Researcher: This site on a bacterial ACT domain-containing protein sets a small hydrophobic patch among charged and polar side chains. How does a 91-residue minibinder cover the patch while satisfying its polar neighbours?

The target sequence is: MPDPIPAVPARVAGSRDRTAPMASHANYRETIREVIRASGFAVDPGVYVYARVREVRHAEQHLMVIRDPDETTVVTAIGNLPLLGEHEANPERWRLINIRCGKPFYCVGFVATIADALAREGIDIVITSAFTNDLVLVMEKDLGRSVAVLEGIGFGRRGPGPV

The starting binder is: SLTFNVNFDYVKKQMDKFSYEDKVEIAENMLKLAREVAEENGSSEEIEKYLEEMEKALEELKKNPEPEKAKKYFKEFLDAAEKVAKALAAQ

Computed backbone of the complex, before any changes:
């Protein structure tokens, strides 16, 4: 039987360009370890919520605008909720960990490694990639443990981090 | 913990672009959020005083659709909301 799809799907842009360096045909796990060692993260000070909206207002103020066939979702700092017009906000409170990959064009398994490490600790996540960074949302109650996991697998913490 | 972290600088910079109806809607939603945060975190006499100031400014905004008066009362509402935000953060 095939394994089930992970509970929190990562919507990472596709795999690396096949012309990217495969120069080390060496141990795949050693390559990921090297990338992680060169990578860092910062904890965003905001508290984020998911809201379903009738229309997108003030788009430049939001972390994400997600349009799918059923609805439009805005992910935004909780203080932005008054700007949304008619909306329905989910009760969960999320914290954002912004991950900068240390290698710009090589990282098969980078997102998978992050997601697996957090899942092994029972931490619910949402993960996606922006143009440069990977965005990890964890529930506010899980922030401290999430930071410990990322440091434990080799990420460096960058910038002001209030945790 | 739930925080009342409105981006007041953004709202004040953008407020001339808000229609009267948008000002009322934003203020109503902001008061709702402020009350939810106060209820969850525990309120105080100080917080309730500033929430009352928000409510009074909203009442005046709803009575005054003329652009200059609407702008005035929306500003007063935001000033009161900032006091609520500071009082909640100080707890």
């Amino acid at each position: 039987m095939p394994d089930p799809i992970p509970a929190v799907p990562a919507r990472v842009a596709g795999s690396r360009d096949r012309t990217a360096p495969m120069a080390s045909h060496a141990n795949y796990r050693e390559t990921i370890r090297e990338v992680i060692r060169a990578s860092g993260f910062a904890v965003d000070p905001g508290v984020y919520v998911y809201a379903r909206v009738r229309e997108v207002r003030h788009a430049e103020q939001h972390l994400m605008v997600i349009r799918d066939p059923d609805e439009t979702t805005v992910v935004t700092a909780i203080g932005n909720l008054p700007l949304l017009g008619e909306h329905e906000a989910n009760p969960e409170r999320w914290r954002l960990i912004n991950i900068r990959c240390g290698k710009p064009f090589y990282c098969v398994g980078f997102v998978a490694t992050i997601a697996d490490a957090l899942a092994r600790e029972g931490i619910d996540i949402v993960i996606t990639s922006a143009f440069t960074n990977d965005l990890v949302l964890v529930m506010e109650k899980d922030l401290g443990r999430s930071v410990a996991v990322l440091e434990g697998i080799g990420f460096g913490r960058r910038g002001p981090g209030p945790v | 913990s739930l925080t009342f972290n409105v981006n007041f600088d953004y709202v004040k910079k953008q407020m001339d672009k808000f229609s009267y109806e948008d000002k009322v809607e934003i203020a109503e939603n902001m008061l709702k959020l402020a009350r939810e945060v106060a209820e969850e975190n525990g309120s105080s006499e100080e917080i309730e005083k500033y929430l009352e100031e928000m409510e009074k400014a909203l009442e005046e905004l709803k009575k005054n659709p003329e652009p200059e008066k609407a702008k005035k009362y929306f500003k007063e509402f935001l000033d009161a909301a900032e006091k609520v935000a500071k009082a909640l953060a100080a707890q």

Modeller: Every structure here is computed, so each effect on binding is a prediction rather than a measurement. Initially, the binder's second helix lays Ile26, Asn29, Met30 and Leu33 across the patch formed by target Ile78, Pro82 and Leu83, while binder Asp22 and Glu25 pair with target Arg57. Each trial alters the parent sequence, meaning the best binder so far.

Researcher: Is isoleucine 26 to tyrosine predicted to improve or worsen binding?

Modeller: To worsen it greatly, so the parent sequence stands. Binder Ile26 rests against target Leu83, whereas the tyrosine variant has no reliable placement on the target. The aromatic ring may be too large for that space.

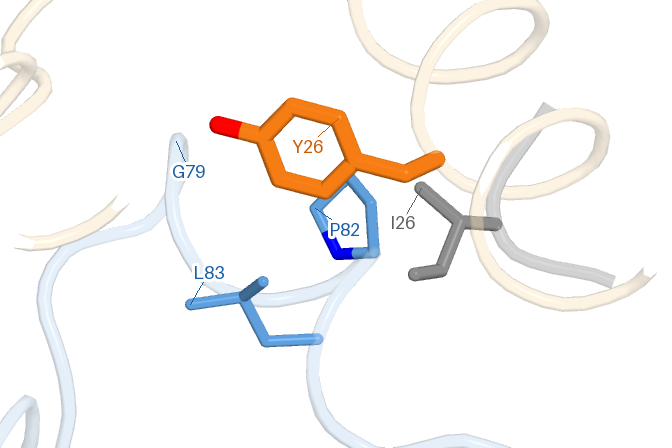
Binder isoleucine 26 to tyrosine, with the old side chain in gray, the new one in orange, and target Gly79, Pro82 and Leu83 in blue. Here and below, any dashes link polar atoms that lie close in one sampled model; the description keeps to bonds found in a majority of the models.

Researcher: Would threonine 3 to serine, with aspartate 22 to leucine, be worth keeping?

Modeller: No, predicted binding declines sharply. Binder Thr3, in the opening loop, only grazes target Val47 and Ile78, while binder Asp22 forms a salt bridge with target Arg57. No dependable complex emerges afterwards. Losing the charge is a plausible cause, but this trial cannot separate the substitutions.

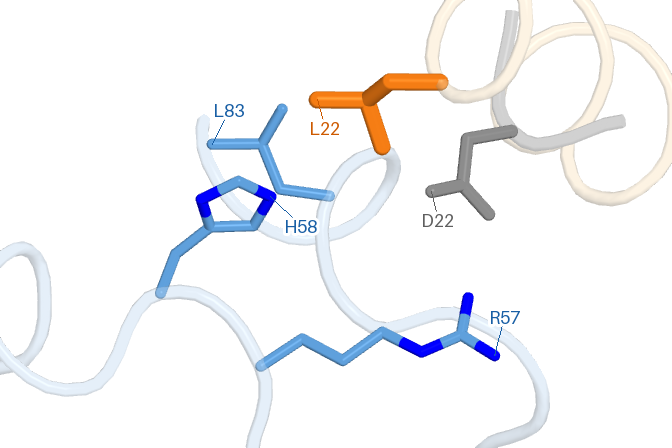
Binder aspartate 22 to leucine, with target Arg57, His58 and Leu83.

Researcher: Is binding better after tyrosine 10 to phenylalanine, or not?

Modeller: It is predicted to be much worse, so tyrosine stays. From the binder's first helix, Tyr10 lies against target His58, Gln61 and Leu83 and hydrogen-bonds to His58 and Glu60. Phenylalanine lacks only the hydroxyl, yet the binder's position becomes uncertain, suggesting that those hydrogen bonds help anchor it.

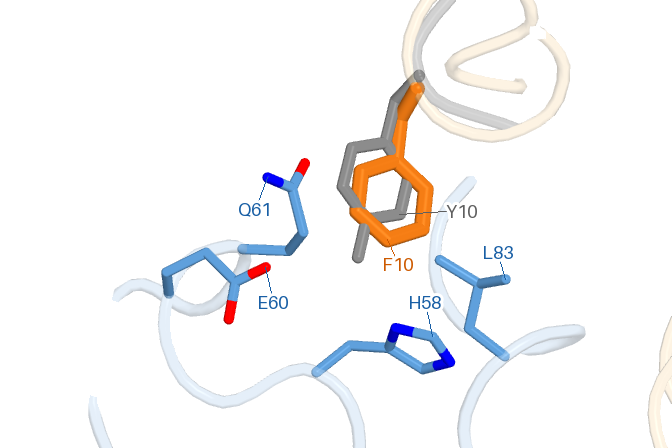
Binder tyrosine 10 to phenylalanine, overlaid on the earlier design's pose, with target His58, Glu60, Gln61 and Leu83.

Researcher: Does aspartate 22 to leucine alone make a poorer binder than the parent sequence?

Modeller: Yes, a far poorer one in the prediction, and it is dropped. Leucine cannot replace the salt bridge to target Arg57, and this substitution is enough to leave the docking unresolved. The position seems to need a polar partner for the target.

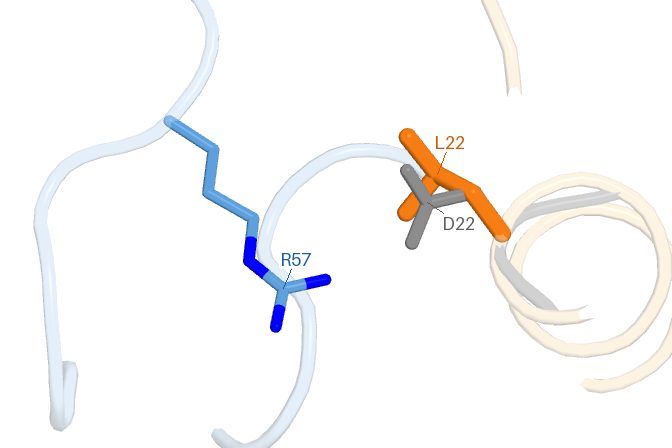
Binder aspartate 22 to leucine, overlaid on the earlier design's pose, with target Arg57.

Researcher: Would one anticipate weaker binding from threonine 3 to serine with lysine 32 to asparagine?

Modeller: Yes, weaker binding is anticipated, and neither is kept. Binder residue 3 trades a faint contact with target Val47 for one with Arg93, still brushing target Ile78. Binder residue 32, in the second helix, has no lasting target contact in either form. These contacts don't explain the decline.

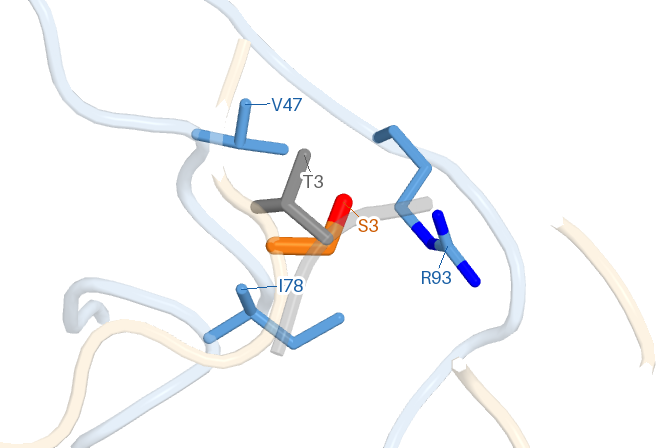
Binder threonine 3 to serine, with target Val47, Ile78 and Arg93.

Researcher: Can you tell me whether aspartate 22 to glutamate improves or worsens binding?

Modeller: It improves predicted binding and enters the parent sequence. Longer by one methylene, binder Glu22 hydrogen-bonds to target His58 instead of pairing with Arg57. Binder Asn29 gains hydrogen bonds to the backbone of target Pro82 and Gly85, and binder Asn7 to target Asn80, although binder Val6 eases away from target Gly79. The extra reach may let the binder settle more favorably.

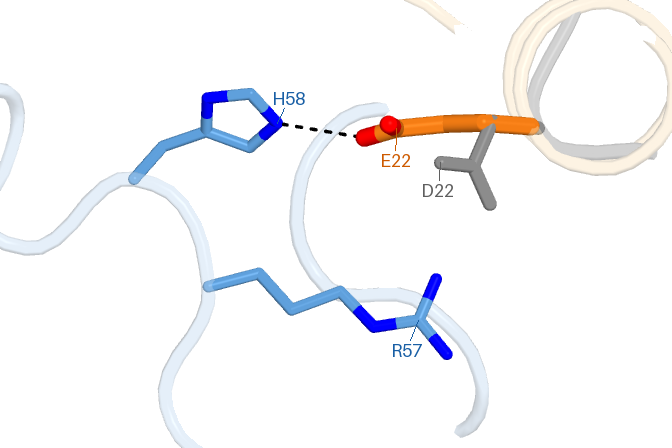
Binder aspartate 22 to glutamate, with target Arg57 and His58.

Researcher: If glutamate 40 to arginine were adopted, would it be worth keeping?

Modeller: No, modelled binding declines. Binder Glu40, in the second helix, forms a salt bridge with target Arg93. Arginine puts two positive charges close together, and their repulsion probably accounts for the decline. The hydrogen bond from binder Asn7 to target Asn80 also disappears.

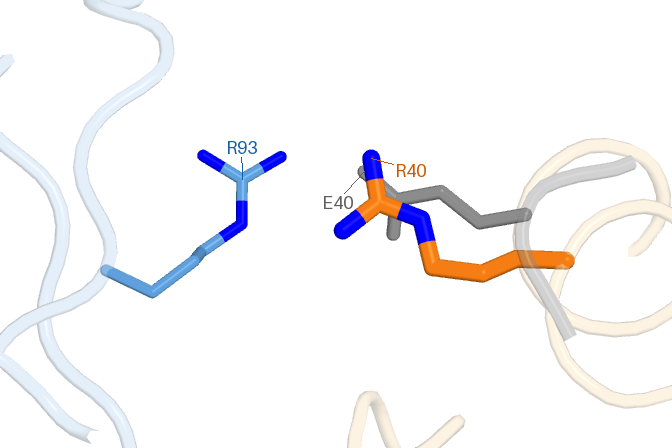
Binder glutamate 40 to arginine, with target Arg93.

Researcher: Is binding better after phenylalanine 4 to histidine?

Modeller: No, it is computed to be far worse, so phenylalanine remains. Binder Phe4, in the opening loop, makes no sustained target contact, yet the variant finds no convincing bound arrangement. Interface contacts offer no explanation; perhaps the hydrophobic ring helps organize the binder's own loop.

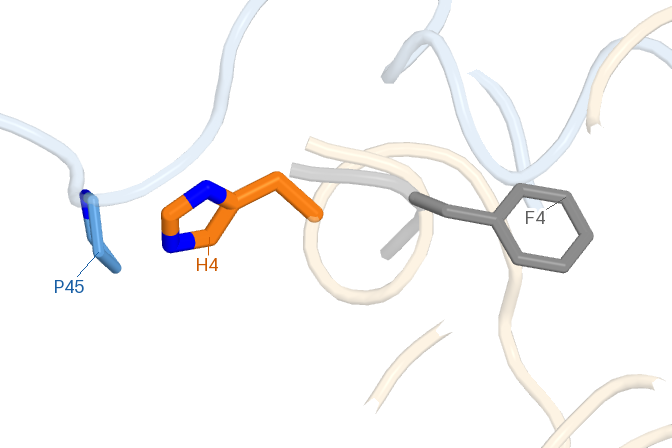
Binder phenylalanine 4 to histidine, overlaid on the earlier design's pose, with target Pro45.

Researcher: Does leucine 2 to glutamate, with glutamate 22 to leucine, give a poorer binder?

Modeller: Yes, a much poorer one is predicted, and both are discarded. Binder Leu2, in the opening loop, leans on target Arg93, and binder Glu22 hydrogen-bonds to target His58. The variant cannot be placed reliably. Leucine at 22 is already suspect, so the effect at position 2 remains unknown.

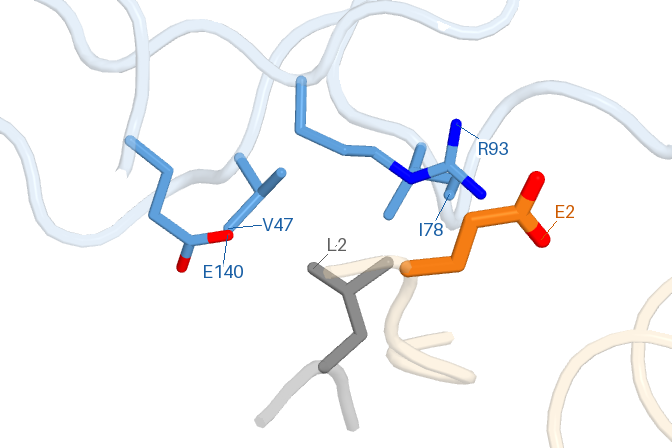
Binder leucine 2 to glutamate, overlaid on the earlier design's pose, with target Val47, Ile78, Arg93 and Glu140.

Researcher: Would one expect the isoleucine 26 to aspartate variant to bind less well?

Modeller: Yes, far weaker binding is expected, so it is set aside. In the parent sequence, binder Ile26 just skims target Pro82 and Leu83. Aspartate sits against target Leu83, forms a salt bridge with Arg57 and hydrogen-bonds to His58. Packing grows elsewhere too, though binder Asn29 loses its hydrogen bond to target Gly85. Stripping water from a charge beside the hydrophobic patch may cost more than the new contacts repay.

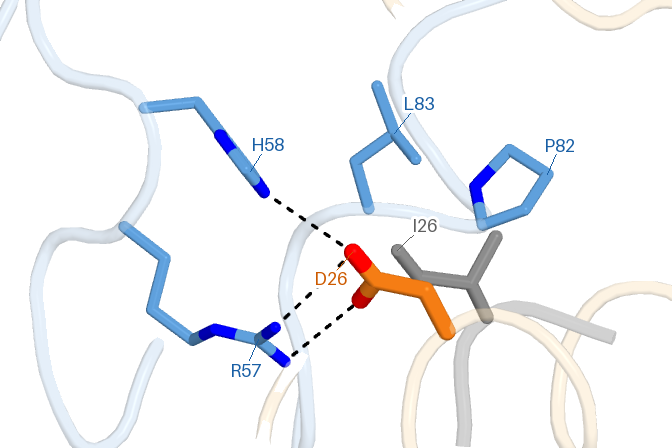
Binder isoleucine 26 to aspartate, with target Arg57, His58, Pro82 and Leu83.

Researcher: Do valine 6 to proline and asparagine 29 to glycine together improve or worsen binding?

Modeller: They worsen predicted binding severely, and neither carries forward. Binder Val6, in the loop, lightly touches target Gly79, while binder Asn29 hydrogen-bonds to the target backbone at Pro82 and Gly85. The variant has no trustworthy docking. Glycine removes the amide and may loosen the helix, while proline restricts the loop; either could be responsible.

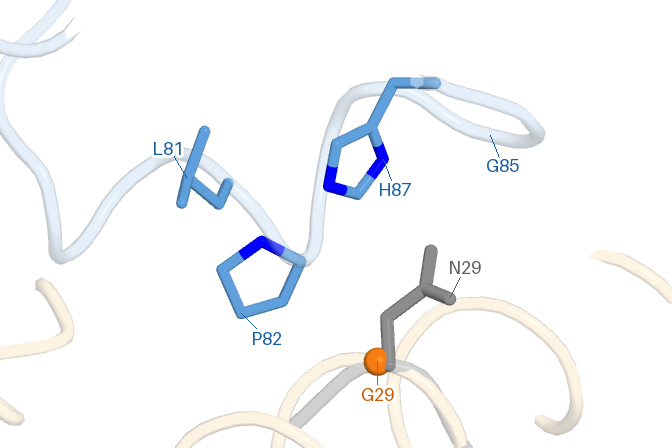
Binder asparagine 29 to glycine, overlaid on the earlier design's pose, with target Leu81, Pro82, Gly85 and His87.

Researcher: Would phenylalanine 18 to tyrosine, with glutamate 22 to aspartate, be worth adopting?

Modeller: No, computed binding falls steeply. Both binder residues meet target His58: Phe18 presses against it from the loop after the first helix, and Glu22 hydrogen-bonds to it. With both changed, the complex is ill defined. Aspartate undoes an earlier gain, but the added hydroxyl may also contribute.

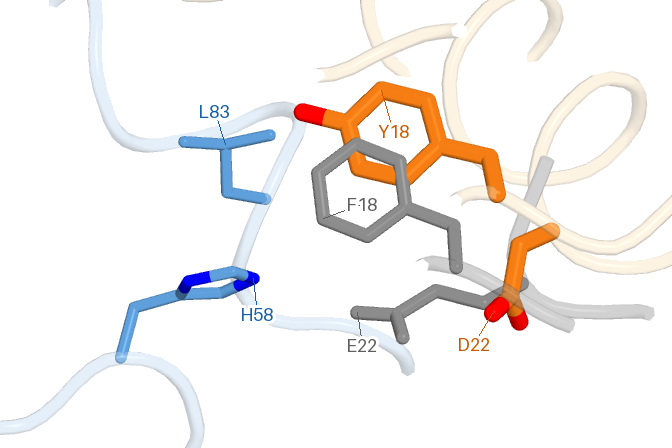
Binder phenylalanine 18 to tyrosine and glutamate 22 to aspartate, with target His58 and Leu83.

Researcher: Is binding better after asparagine 5 to aspartate and isoleucine 26 to threonine, or not?

Modeller: Better in the prediction, yes, and both join the parent sequence. Binder residue 5, in the loop, grazes target Gly79 either way. Binder Thr26 nestles against target Pro82, which isoleucine only skims. Binder Leu2 regains target Ile78, while binder Asn7 and Glu25 lose contacts with target Asn80 and Gly85, respectively. A compact, uncharged residue may suit position 26, but neither substitution can be credited alone.

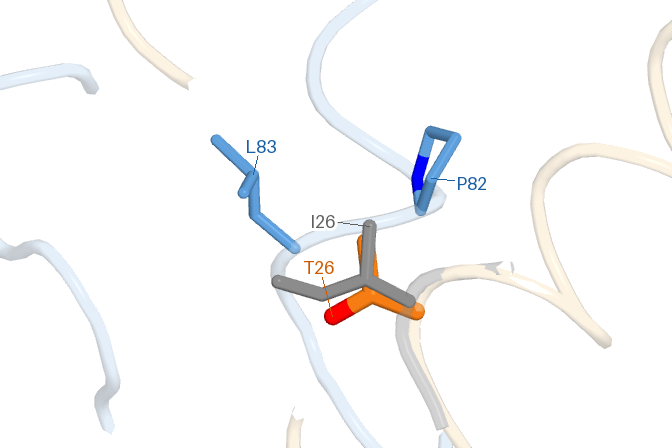
Binder isoleucine 26 to threonine, with target Pro82 and Leu83.

Researcher: Is the variant with phenylalanine 4 to histidine and glutamate 55 to glutamine a poorer binder?

Modeller: Yes, far poorer as modelled, so the parent sequence is unchanged. Neither binder Phe4 nor Glu55, in the third helix, consistently touches the target, so contacts don't explain why the placement becomes unreliable. The histidine may be sufficient, given its earlier result alone.

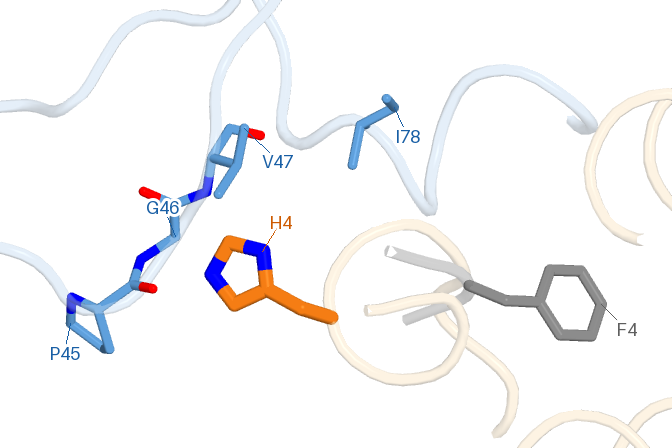
Binder phenylalanine 4 to histidine, overlaid on the earlier design's pose, with target Pro45, Gly46, Val47 and Ile78.

Researcher: Would one anticipate weaker binding from lysine 23 to leucine with phenylalanine 77 to leucine?

Modeller: No, one would anticipate better binding, and both are kept. Binder positions 23 and 77, in the second and fourth helices, have no persistent target contact before or after. The gain might come from the binder's internal packing, but the contacts don't reveal its source or which substitution matters.

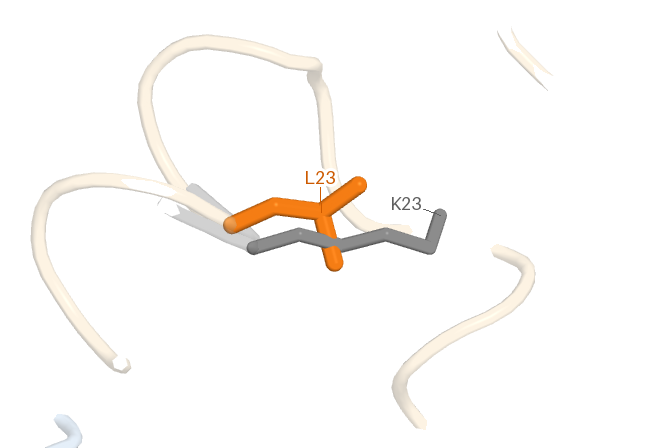
Binder lysine 23 to leucine, with no target residue near enough to be drawn.

Researcher: Does leucine 2 to valine, with glutamate 25 to arginine, improve or worsen binding?

Modeller: It greatly worsens predicted binding, and both are rejected. Binder Leu2 lies against target Ile78 and Arg93, while binder Glu25 pairs with target Arg57 and touches Gly85. The variant docks differently: its Val2 brushes target Arg57, and its Arg25 hydrogen-bonds to target Gln61 and Asn80 and rests on Gly79. Charge reversal, the shorter hydrophobic side chain, or both may disfavor the original arrangement.

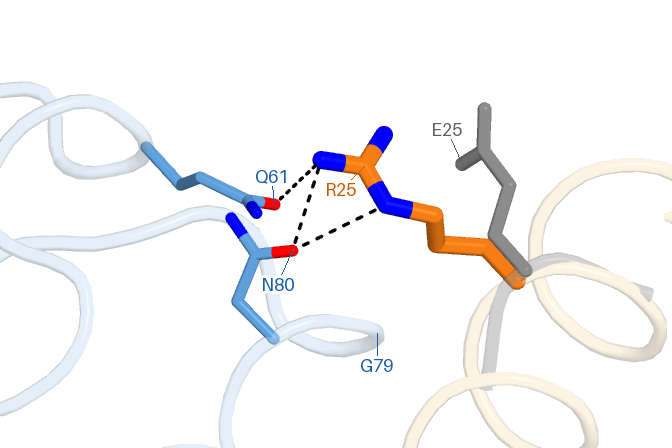
Binder glutamate 25 to arginine, with the old binder overlaid on the new pose beside target Gln61, Gly79 and Asn80.

Researcher: Which design comes out best overall?

Modeller: The one combining Asp5, Glu22, Leu23, Thr26 and Leu77. It is predicted to bind far better than the starting design, with a confidently modelled interface.

Its sequence is: SLTFDVNFDYVKKQMDKFSYEELVETAENMLKLAREVAEENGSSEEIEKYLEEMEKALEELKKNPEPEKAKKYFKELLDAAEKVAKALAAQ

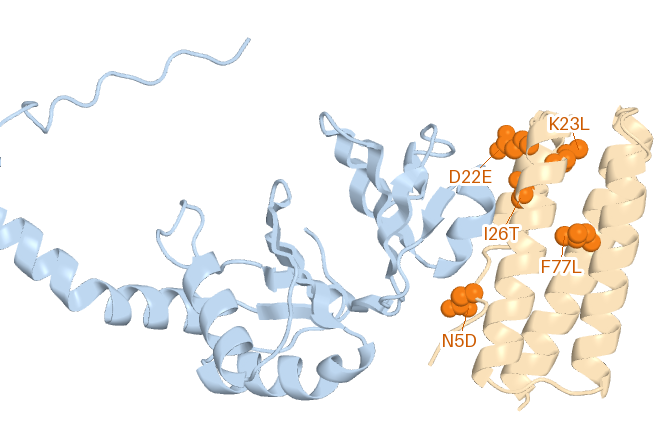
The whole final complex, with the target in pale blue, the binder in pale orange, and side chains that differ from the start as orange spheres.

Researcher: What does this target want from a binder?

Modeller: The predictions favor uncharged cover for the hydrophobic patch: binder Thr26, Met30 and Leu33 around target Pro82, and binder Leu2 against target Ile78 and Arg93. Around that, they favor well-placed polar groups. Binder Tyr10 offers its hydroxyl to target His58 and Glu60, binder Glu22 reaches the same histidine alongside binder Phe18, and binder Asn29 bonds to the target backbone. Binder Glu25 pairs with target Arg57, and binder Ser1 makes a backbone hydrogen bond with target Glu140. Of these, positions 10, 22 and 26 are tested by single substitutions; the rest are inferred from contacts or paired changes.

On the binder, the predictions argue against a bulky ring or negative charge at 26, leucine at 22, removing the hydroxyl at 10, and a positive charge at 40 near target Arg93. They also favor retaining Phe4 and the Leu23 and Leu77 pair, although none of these steadily touches the target.